Engineer: The target is a DinB family protein from Spirosoma, possibly a single domain of it. Its sequence is: MNNQELSNELNLQFTELLRMLSSLSEEELNQVPFEGSWTAAQVGDHLSKGYNILPILSGNTEPANRPIDEKLDGIRAVFLDFSTKLESPEEIVPDGGPFEKAELIGRLTTQTQLLTSFAQHNDLTLVCLDSELPQIGTLTRYEWLSFMGIHTQRHIHQLQKIIQHLNNALLATR
The binder is a 67-residue minibinder made of three helices. Its starting sequence is: MISREEYERQLEEARARFKANYRKNGAKRYMELANVPLSPEAKREYDEIMAKFAYLAEQEALLNQQQ

Structure prediction before any mutation:
């Protein structure tokens, strides 16, 4: 997959995320949809924090001695298995909010545009040396950016359920 | 647009600043810093560093396009 194809794939996920969050009022964004769940705004904030990978991408690098996408199948297996709960603290209800809709959408828009622009304009074959994923190890720039899309896809699945519950609660009160 | 030399100088400074912030706040991995509870002062420093990396990413893209 070339730079433009990756940039296009990322933009599909980022556009869907932004569409879903934008479709909710500020009140709905901050409403707990059911006991134990994150709010939609908390999901957005979590993703925003995860998009802060520019220090990794622009950190210390070296040429890869392996296929630049080699680790993606393992990453997909972990993050796109919706039948199991992730073991990381990410599944714990975050401590934060309420969030202003315009502020949240604005920073997500800026961050996702930076990632797609980076994918389009830079050498993605380099291994990023300053950070690893647990149990997976170091990633290429290509793999880090692809992981941002995969992580977003997982949380889009979560948002679909949140929105469904919010809509069902509205219908139940009528 | 800044020169390539100024870009590289500012990038090295940003890397050093990020590494110092990372060590100071006890994160074990770069990705964990966003999830570590930060004092208001540490949060402001983190946000400034991220804004600098965003600016430098824009400058890198412009420098790559001037060809």
How does it sit before anything changes?

Analyst: All three binder helices touch the target. On helix 1, R15 hydrogen-bonds to the backbone of the target's S58 and G59, and F18 packs against the target's P55. On helix 2, Y30 and M31 cover the target's I56, while A34 rests on its K49. Helix 3 contributes most: Y46 hydrogen-bonds to the target's N52, M50 and F53 pack around its P55, A54 meets L114, and N64 hydrogen-bonds to N122 and to the backbone of H121.

Engineer: How firm is all this?

Analyst: Poses and effects alike are calculated, the effects from scores of the modelled interface, and no experiment has tested them. Whether any of these designs binds is unknown.

Engineer: The first mutant is F18L+Q65M, made on the starting design. F18 packs on the target's P55, and Q65, near the end of helix 3, only grazes its H121. What happens?

Analyst: Predicted binding is improved, by a plain margin, so both edits are carried into the baseline. L18 still packs on P55 and M65 still just grazes H121. The new contacts are elsewhere: the binder's Y30 now hydrogen-bonds to the backbone of the target's N52 and packs on that residue. Perhaps the smaller leucine lets the helices settle slightly differently, but the two edits aren't separated.

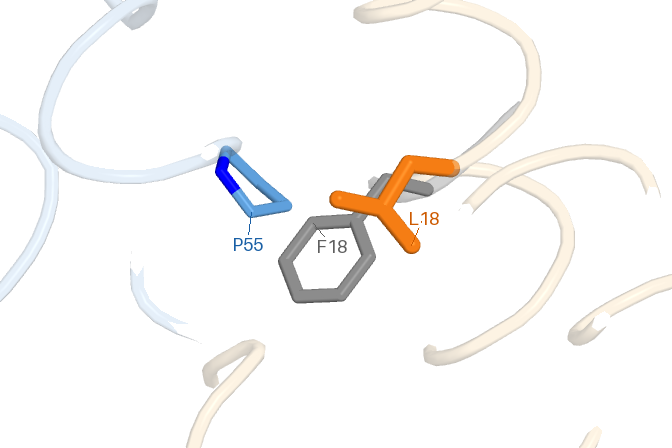
Close-up of F18L beside the target's P55, with the old side chain in gray, the new one in orange and the target in blue. Throughout, dashed lines are the polar contacts of just the one model drawn; the description keeps to bonds found in a majority of the models.

Engineer: Next is L11S+R15F+R29K+A54L. R15 holds the backbone of the target's S58 and packs on G59. The other three make only light contacts: L11 with S58, R29 with E132, and A54 with L54 and L114.

Analyst: Predicted binding is greatly reduced, and the baseline stays. The model no longer places the binder with confidence, so there are no new contacts to read. One likely factor is that phenylalanine can't replace arginine's hydrogen bond at position 15, though any of the four edits could contribute.

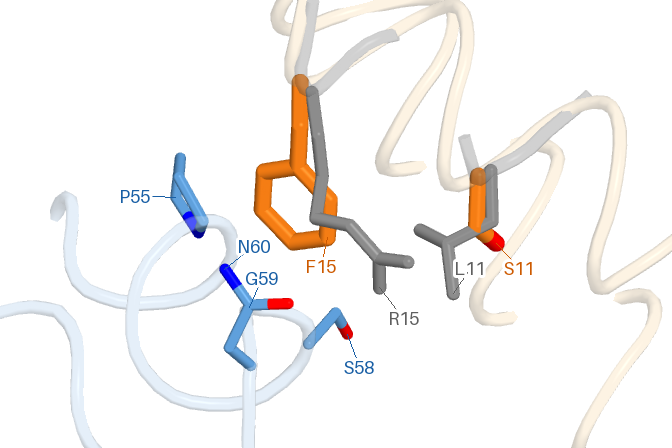
Close-up of R15F and L11S, laid onto the earlier design's pose, with the target's P55, S58, G59 and N60.

Engineer: What about A61G+N64R? In the baseline, A61 packs on the target's H121, and N64 hydrogen-bonds to N122 and to the backbone of H121.

Analyst: This mutant's predicted binding is greatly reduced, and the baseline is kept. Its pose is too uncertain to show what R64 or G61 would touch. The contacts alone don't explain the size of the drop.

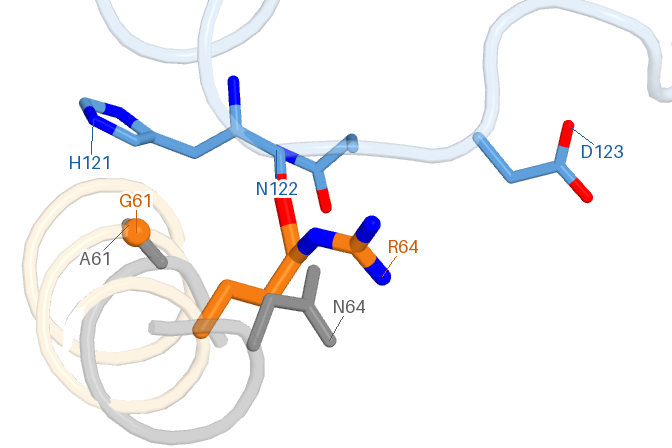
Close-up of N64R and A61G, with the target's H121, N122 and D123.

Engineer: And N64R+M65Q? This has the same arginine, but A61 stays and position 65 returns to its starting glutamine. M65 only brushes the target's H121.

Analyst: Again predicted binding is greatly reduced, with no dependable pose, so neither edit is kept. The old hydrogen bonds of N64 can't be counted on, but nothing here shows whether R64 itself is the problem.

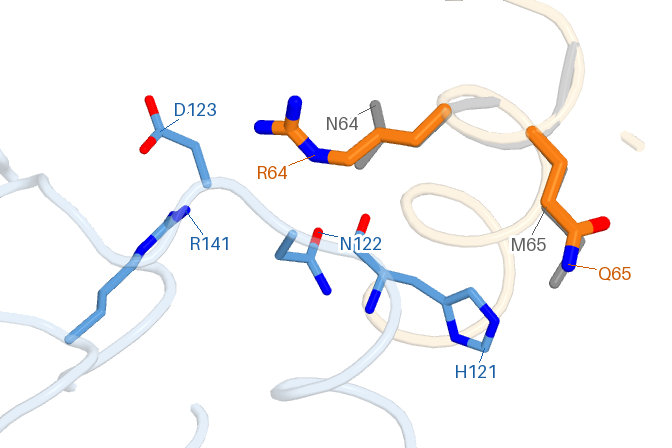
Close-up of N64R and M65Q, laid onto the earlier design's pose, with the target's H121, N122, D123 and R141.

Engineer: Now Y30E+Y46A+N64S+M65L. Y30 hydrogen-bonds to the backbone of the target's N52 and packs on N52, P55 and I56. Y46 hydrogen-bonds to the N52 side, N64 holds H121 and N122, and M65 has its faint touch on H121.

Analyst: Predicted binding is greatly reduced and the baseline stands. The modelled complex is not reliable enough to list new contacts. A negative charge at position 30 probably suits the oily P55 and I56 poorly, but three other edits came with it.

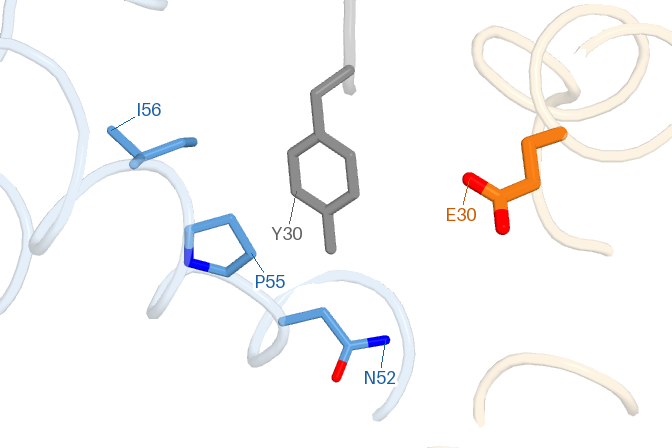
Close-up of Y30E, laid onto the earlier design's pose, with the target's N52, P55 and I56.

Engineer: Does the opposite charge fare differently? The mutant is Y30K+A57S. Y30 has the contacts just described, and A57 packs on the target's L54.

Analyst: No, predicted binding is greatly reduced here too, and the baseline doesn't change. The binder's placement is again uncertain. Lysine has no aromatic ring to lay against P55 and I56, which may be part of the cost, while the share due to A57S is unknown.

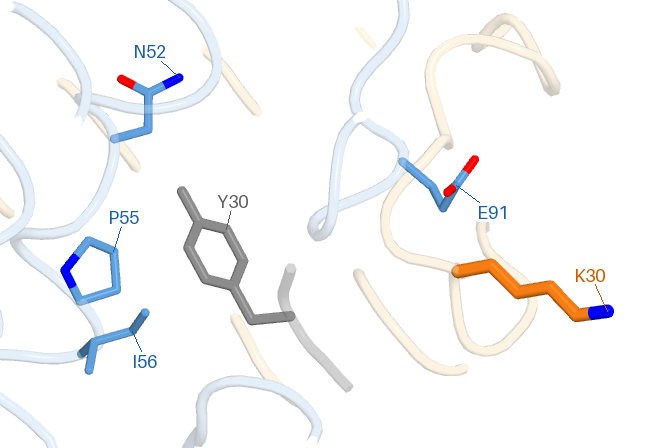
Close-up of Y30K, laid onto the earlier design's pose, with the target's N52, P55, I56 and E91.

Engineer: Consider F53R+E60N on helix 3. F53 packs on the target's L54, P55 and S58. E60 lies lightly against S58, F118, N122 and R141.

Analyst: Predicted binding is greatly reduced, so both edits are dropped. No trustworthy set of contacts replaces the old ones. Arginine puts a charge where an aromatic ring had covered L54 and P55, a plausible reason for the loss, though E60N may add to it.

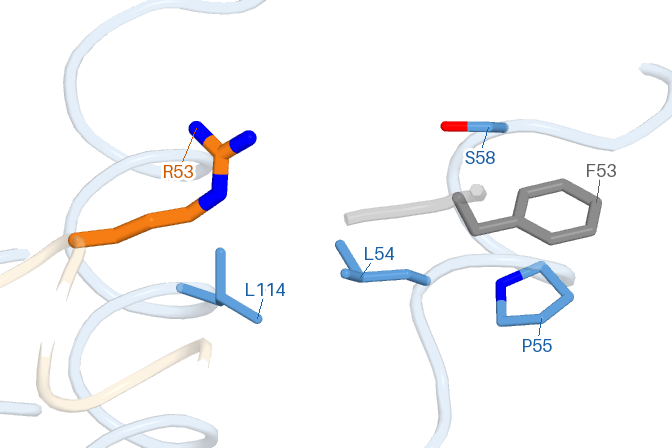
Close-up of F53R, laid onto the earlier design's pose, with the target's L54, P55, S58 and L114.

Engineer: The mutant Y30R+A34Q+Y46N+M65N changes four positions. Y30 and Y46 both hydrogen-bond at the target's N52, Y30 also covers P55 and I56, A34 sits lightly by K49, and M65 lies near H121.

Analyst: Predicted binding is greatly reduced, and the baseline remains. The model doesn't settle on a pose. As with the other charged residues at position 30, arginine is likely a poor stand-in for tyrosine over P55 and I56, but this mutant can't isolate it.

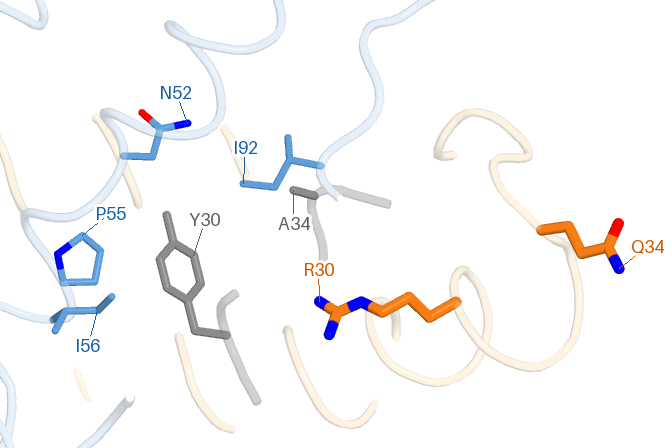
Close-up of Y30R and A34Q, laid onto the earlier design's pose, with the target's N52, P55, I56 and I92.

Engineer: L18F+R29Y puts the starting phenylalanine back at position 18. L18 packs on the target's P55, and R29, in a binder loop, lies close to E132.

Analyst: Predicted binding is greatly reduced, and L18 and R29 both stay. The new pose is not dependable. Phenylalanine did pack on P55 in the starting design, so it isn't excluded there outright. Losing R29's positive charge near the negative E132 may matter as well.

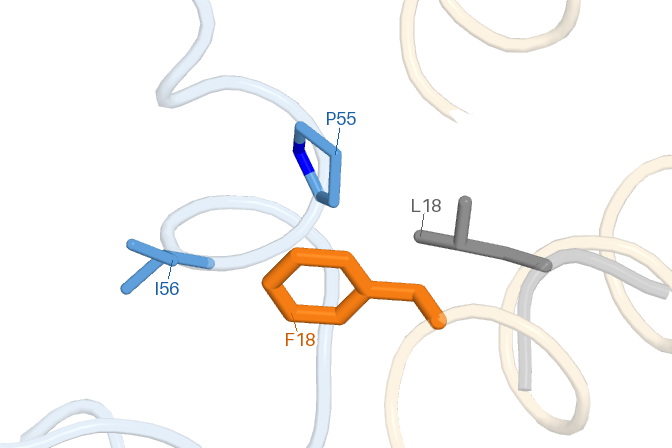
Close-up of L18F, with the target's P55 and I56.

Engineer: Y46E+M50V+F53L+A54H edits one face of helix 3. Y46 hydrogen-bonds to the target's N52, M50 packs on P55, F53 on L54, P55 and S58, and A54 lightly meets L54 and L114.

Analyst: Predicted binding is greatly reduced, and none of the four is carried forward. There's no firm pose to interpret. Leucine at 53 is still oily but lacks the aromatic ring, so it may cover the target's L54 and P55 less fully. The blame can't be divided among the edits.

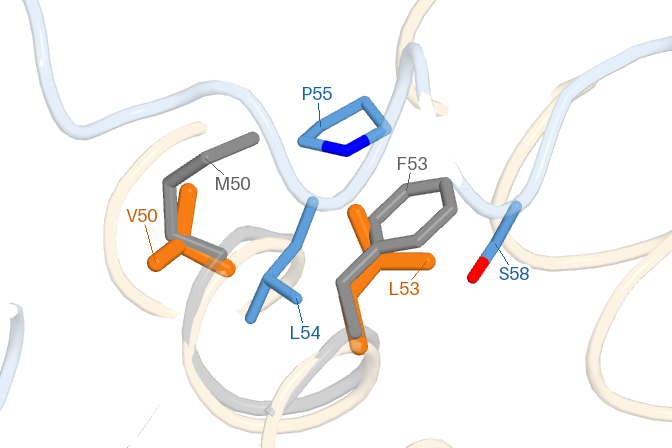
Close-up of F53L and M50V, laid onto the earlier design's pose, with the target's L54, P55 and S58.

Engineer: If charge hurts at position 30, what about an oily residue? The mutant is Y30L+E60Y. Y30 combines its hydrogen bond to the N52 backbone with packing on P55 and I56, and E60 skims S58, F118, N122 and R141.

Analyst: Predicted binding is greatly reduced once more, and the baseline holds. The complex isn't confidently modelled. Leucine can pack but can't form tyrosine's hydrogen bond, which suggests that both halves of Y30's role count. E60Y clouds that reading.

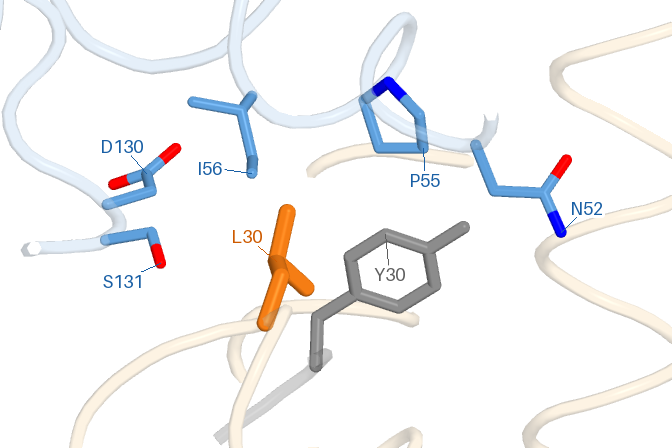
Close-up of Y30L, with the target's N52, P55, I56, D130 and S131.

Engineer: N21H+A61G+N64R+M65Q brings together edits seen earlier and adds N21H. N21 has no steady contact with the target, A61 packs on H121, N64 hydrogen-bonds to N122 and the backbone of H121, and M65 grazes H121.

Analyst: Predicted binding is greatly improved, and all four edits enter the baseline. R64 keeps the hydrogen bond to the H121 backbone and now packs on the target's N122 and D123. G61 touches H121 and N122 only lightly, and H21 still has no steady contact. Elsewhere, the backbone of A34 hydrogen-bonds to K49, while Y30 no longer packs on N52. Arginine's positive charge plausibly suits the negative D123. Yet R64 failed with A61G alone and with M65Q alone, so the gain belongs to the combination.

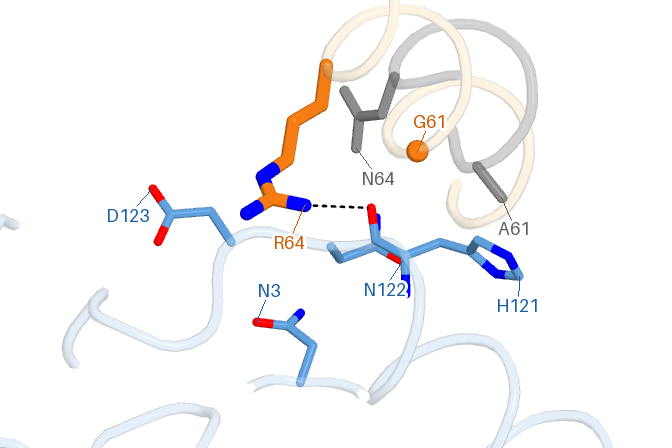
Close-up of N64R and A61G, with the target's N3, H121, N122 and D123.

Engineer: On this new baseline, L18I+F53S. L18 packs on the target's P55, and F53 on L54, P55 and S58.

Analyst: Predicted binding is greatly reduced, and both residues revert. The pose is lost to uncertainty. Serine is small and polar, so it probably leaves L54 and P55 poorly covered. The effect of L18I can't be told apart.

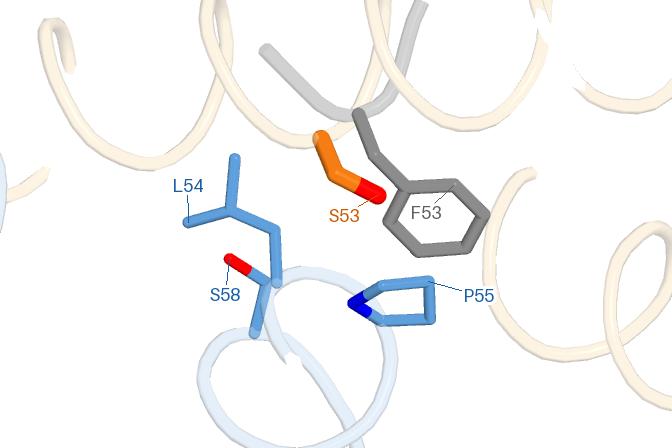
Close-up of F53S, with the target's L54, P55 and S58.

Engineer: Y46L+E60Q removes two polar groups. Y46 hydrogen-bonds to the target's N52, and E60 now forms a salt bridge with R141.

Analyst: Predicted binding is greatly reduced, and the baseline is unchanged. No new contact can be assigned with confidence. Leucine can't hydrogen-bond to N52 and neutral glutamine can't make a salt bridge, so either loss, or both, could be responsible.

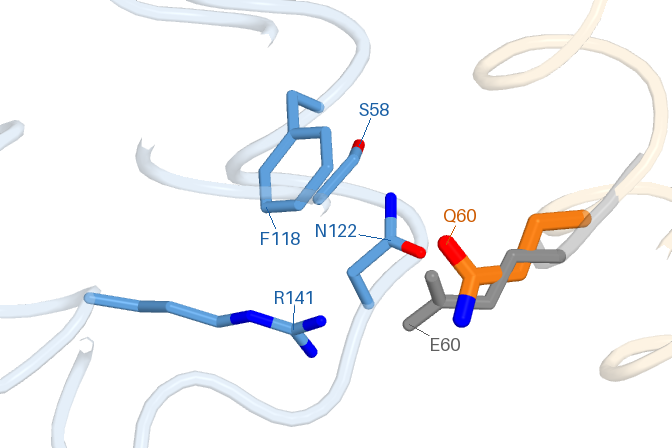
Close-up of E60Q, with the target's S58, F118, N122 and R141.

Engineer: L18F+R64Y tests the new arginine. R64 hydrogen-bonds to the H121 backbone and packs on the target's N122 and D123, while L18 packs on P55.

Analyst: Predicted binding is greatly reduced, so L18 and R64 are retained. This time the contacts can be read. F18 still packs on P55, and Y64 on N122 and D123, but the hydrogen bond to H121 is gone. Y30 loses P55, M31 loses I56, and A34 loses its bond to K49. Tyrosine lacks the positive charge that may favor R64 beside D123.

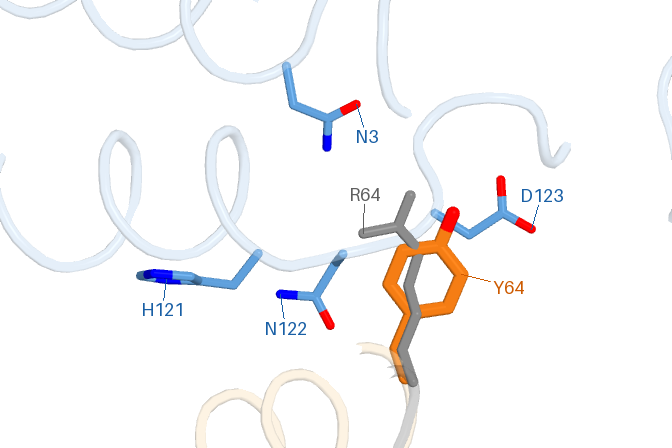
Close-up of R64Y, with the target's N3, H121, N122 and D123.

Engineer: R15Q+M31Y+N35S+E60A reaches across all three helices. R15 hydrogen-bonds to the backbone of S58 and G59, M31 packs on I56, N35 hydrogen-bonds to the backbone of E91 and V93, and E60 pairs with R141.

Analyst: Predicted binding is greatly reduced, and the baseline survives intact. The model gives no reliable arrangement. Alanine certainly can't keep the salt bridge to R141, a likely part of the loss, but the four edits are inseparable.

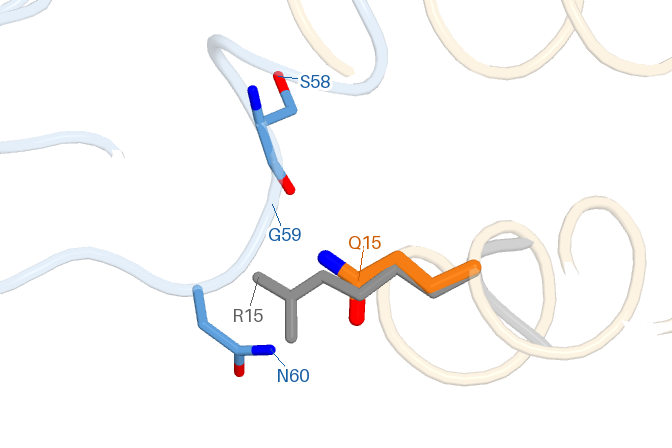
Close-up of R15Q, laid onto the earlier design's pose, with the target's S58, G59 and N60.

Engineer: A51N+L63F sits on helix 3, where neither A51 nor L63 has a steady contact with the target. Does it matter?

Analyst: It does: predicted binding is reduced, plainly but less severely than in most of the other losing mutants. The baseline stays. N51 and F63 still make no steady contact, and E60 even gains a hydrogen bond to the target's N122. The contacts don't explain the drop.

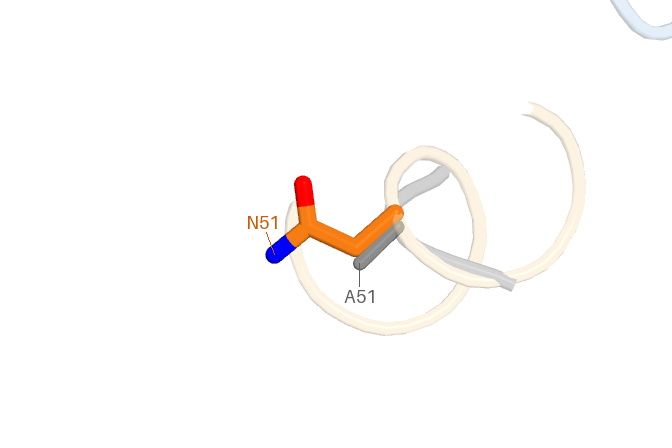
Close-up of A51N, with no target residue near enough to be drawn.

Engineer: And M50Q+A54V? M50 packs on the target's N52 and P55, and A54 on L114.

Analyst: Predicted binding is greatly reduced, and neither edit is kept. Q50 gains a hydrogen bond to N52 and still packs on P55, while V54 reaches both L54 and L114. But Y30 shifts: it bonds to N52 and the K49 backbone, packs on K49, and gives up the N52 backbone, P55 and I56. Losing that oily contact may outweigh the added polar ones.

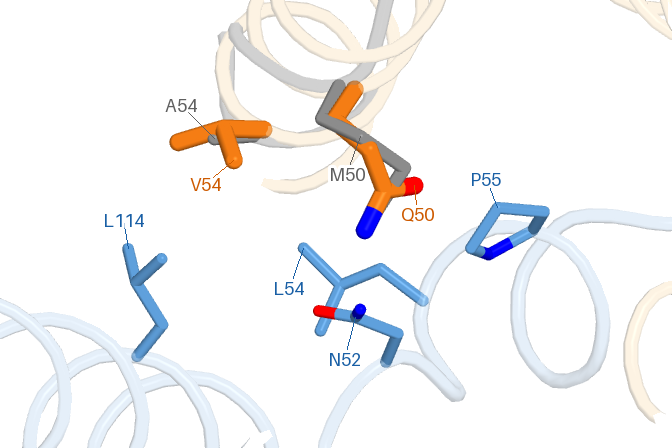
Close-up of M50Q and A54V, with the target's N52, L54, P55 and L114.

Engineer: So which design is best overall?

Analyst: The baseline that came out of N21H+A61G+N64R+M65Q. It differs from the start by F18L, N21H, A61G and N64R, since position 65 is glutamine again, and its predicted binding is greatly improved over the start. The sequence is: MISREEYERQLEEARARLKAHYRKNGAKRYMELANVPLSPEAKREYDEIMAKFAYLAEQEGLLRQQQ

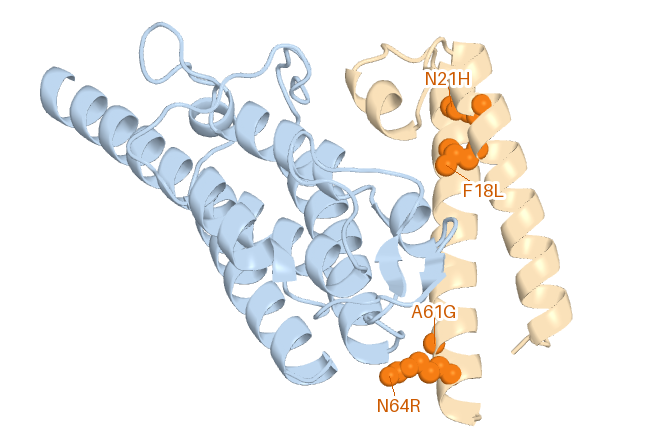
The whole final complex, with the target in pale blue, the binder in pale orange and the side chains that differ from the start as orange spheres.

Engineer: What does this target want from a binder?

Analyst: The predictions favor an oily center with polar contacts around it. At the center, F53 covers the target's L54 and P55, helped by L18 and M50 on P55 and M31 on I56. Arginine, leucine and serine at 53 all came with large losses, so a large aromatic looks best there. Position 30 seems to need tyrosine, which both packs and hydrogen-bonds; glutamate, lysine, arginine and leucine all fared badly.

Engineer: And around the center?

Analyst: Keep R15 for the S58 and G59 backbone, N35 for the E91 and V93 backbone, Y46 for N52, and E60, whose negative charge pairs with R141. At 64, arginine is favored beside D123, but only with the accompanying edits. A small residue at 54 seems safest near L114.

Engineer: What should a designer avoid?

Analyst: Charges over P55 and I56, and swaps that drop a hydrogen bond or salt bridge at the rim. Positions without target contacts still need care, as A51N+L63F shows. Nearly every losing edit came with others, so these are leanings about positions, not proof for single residues.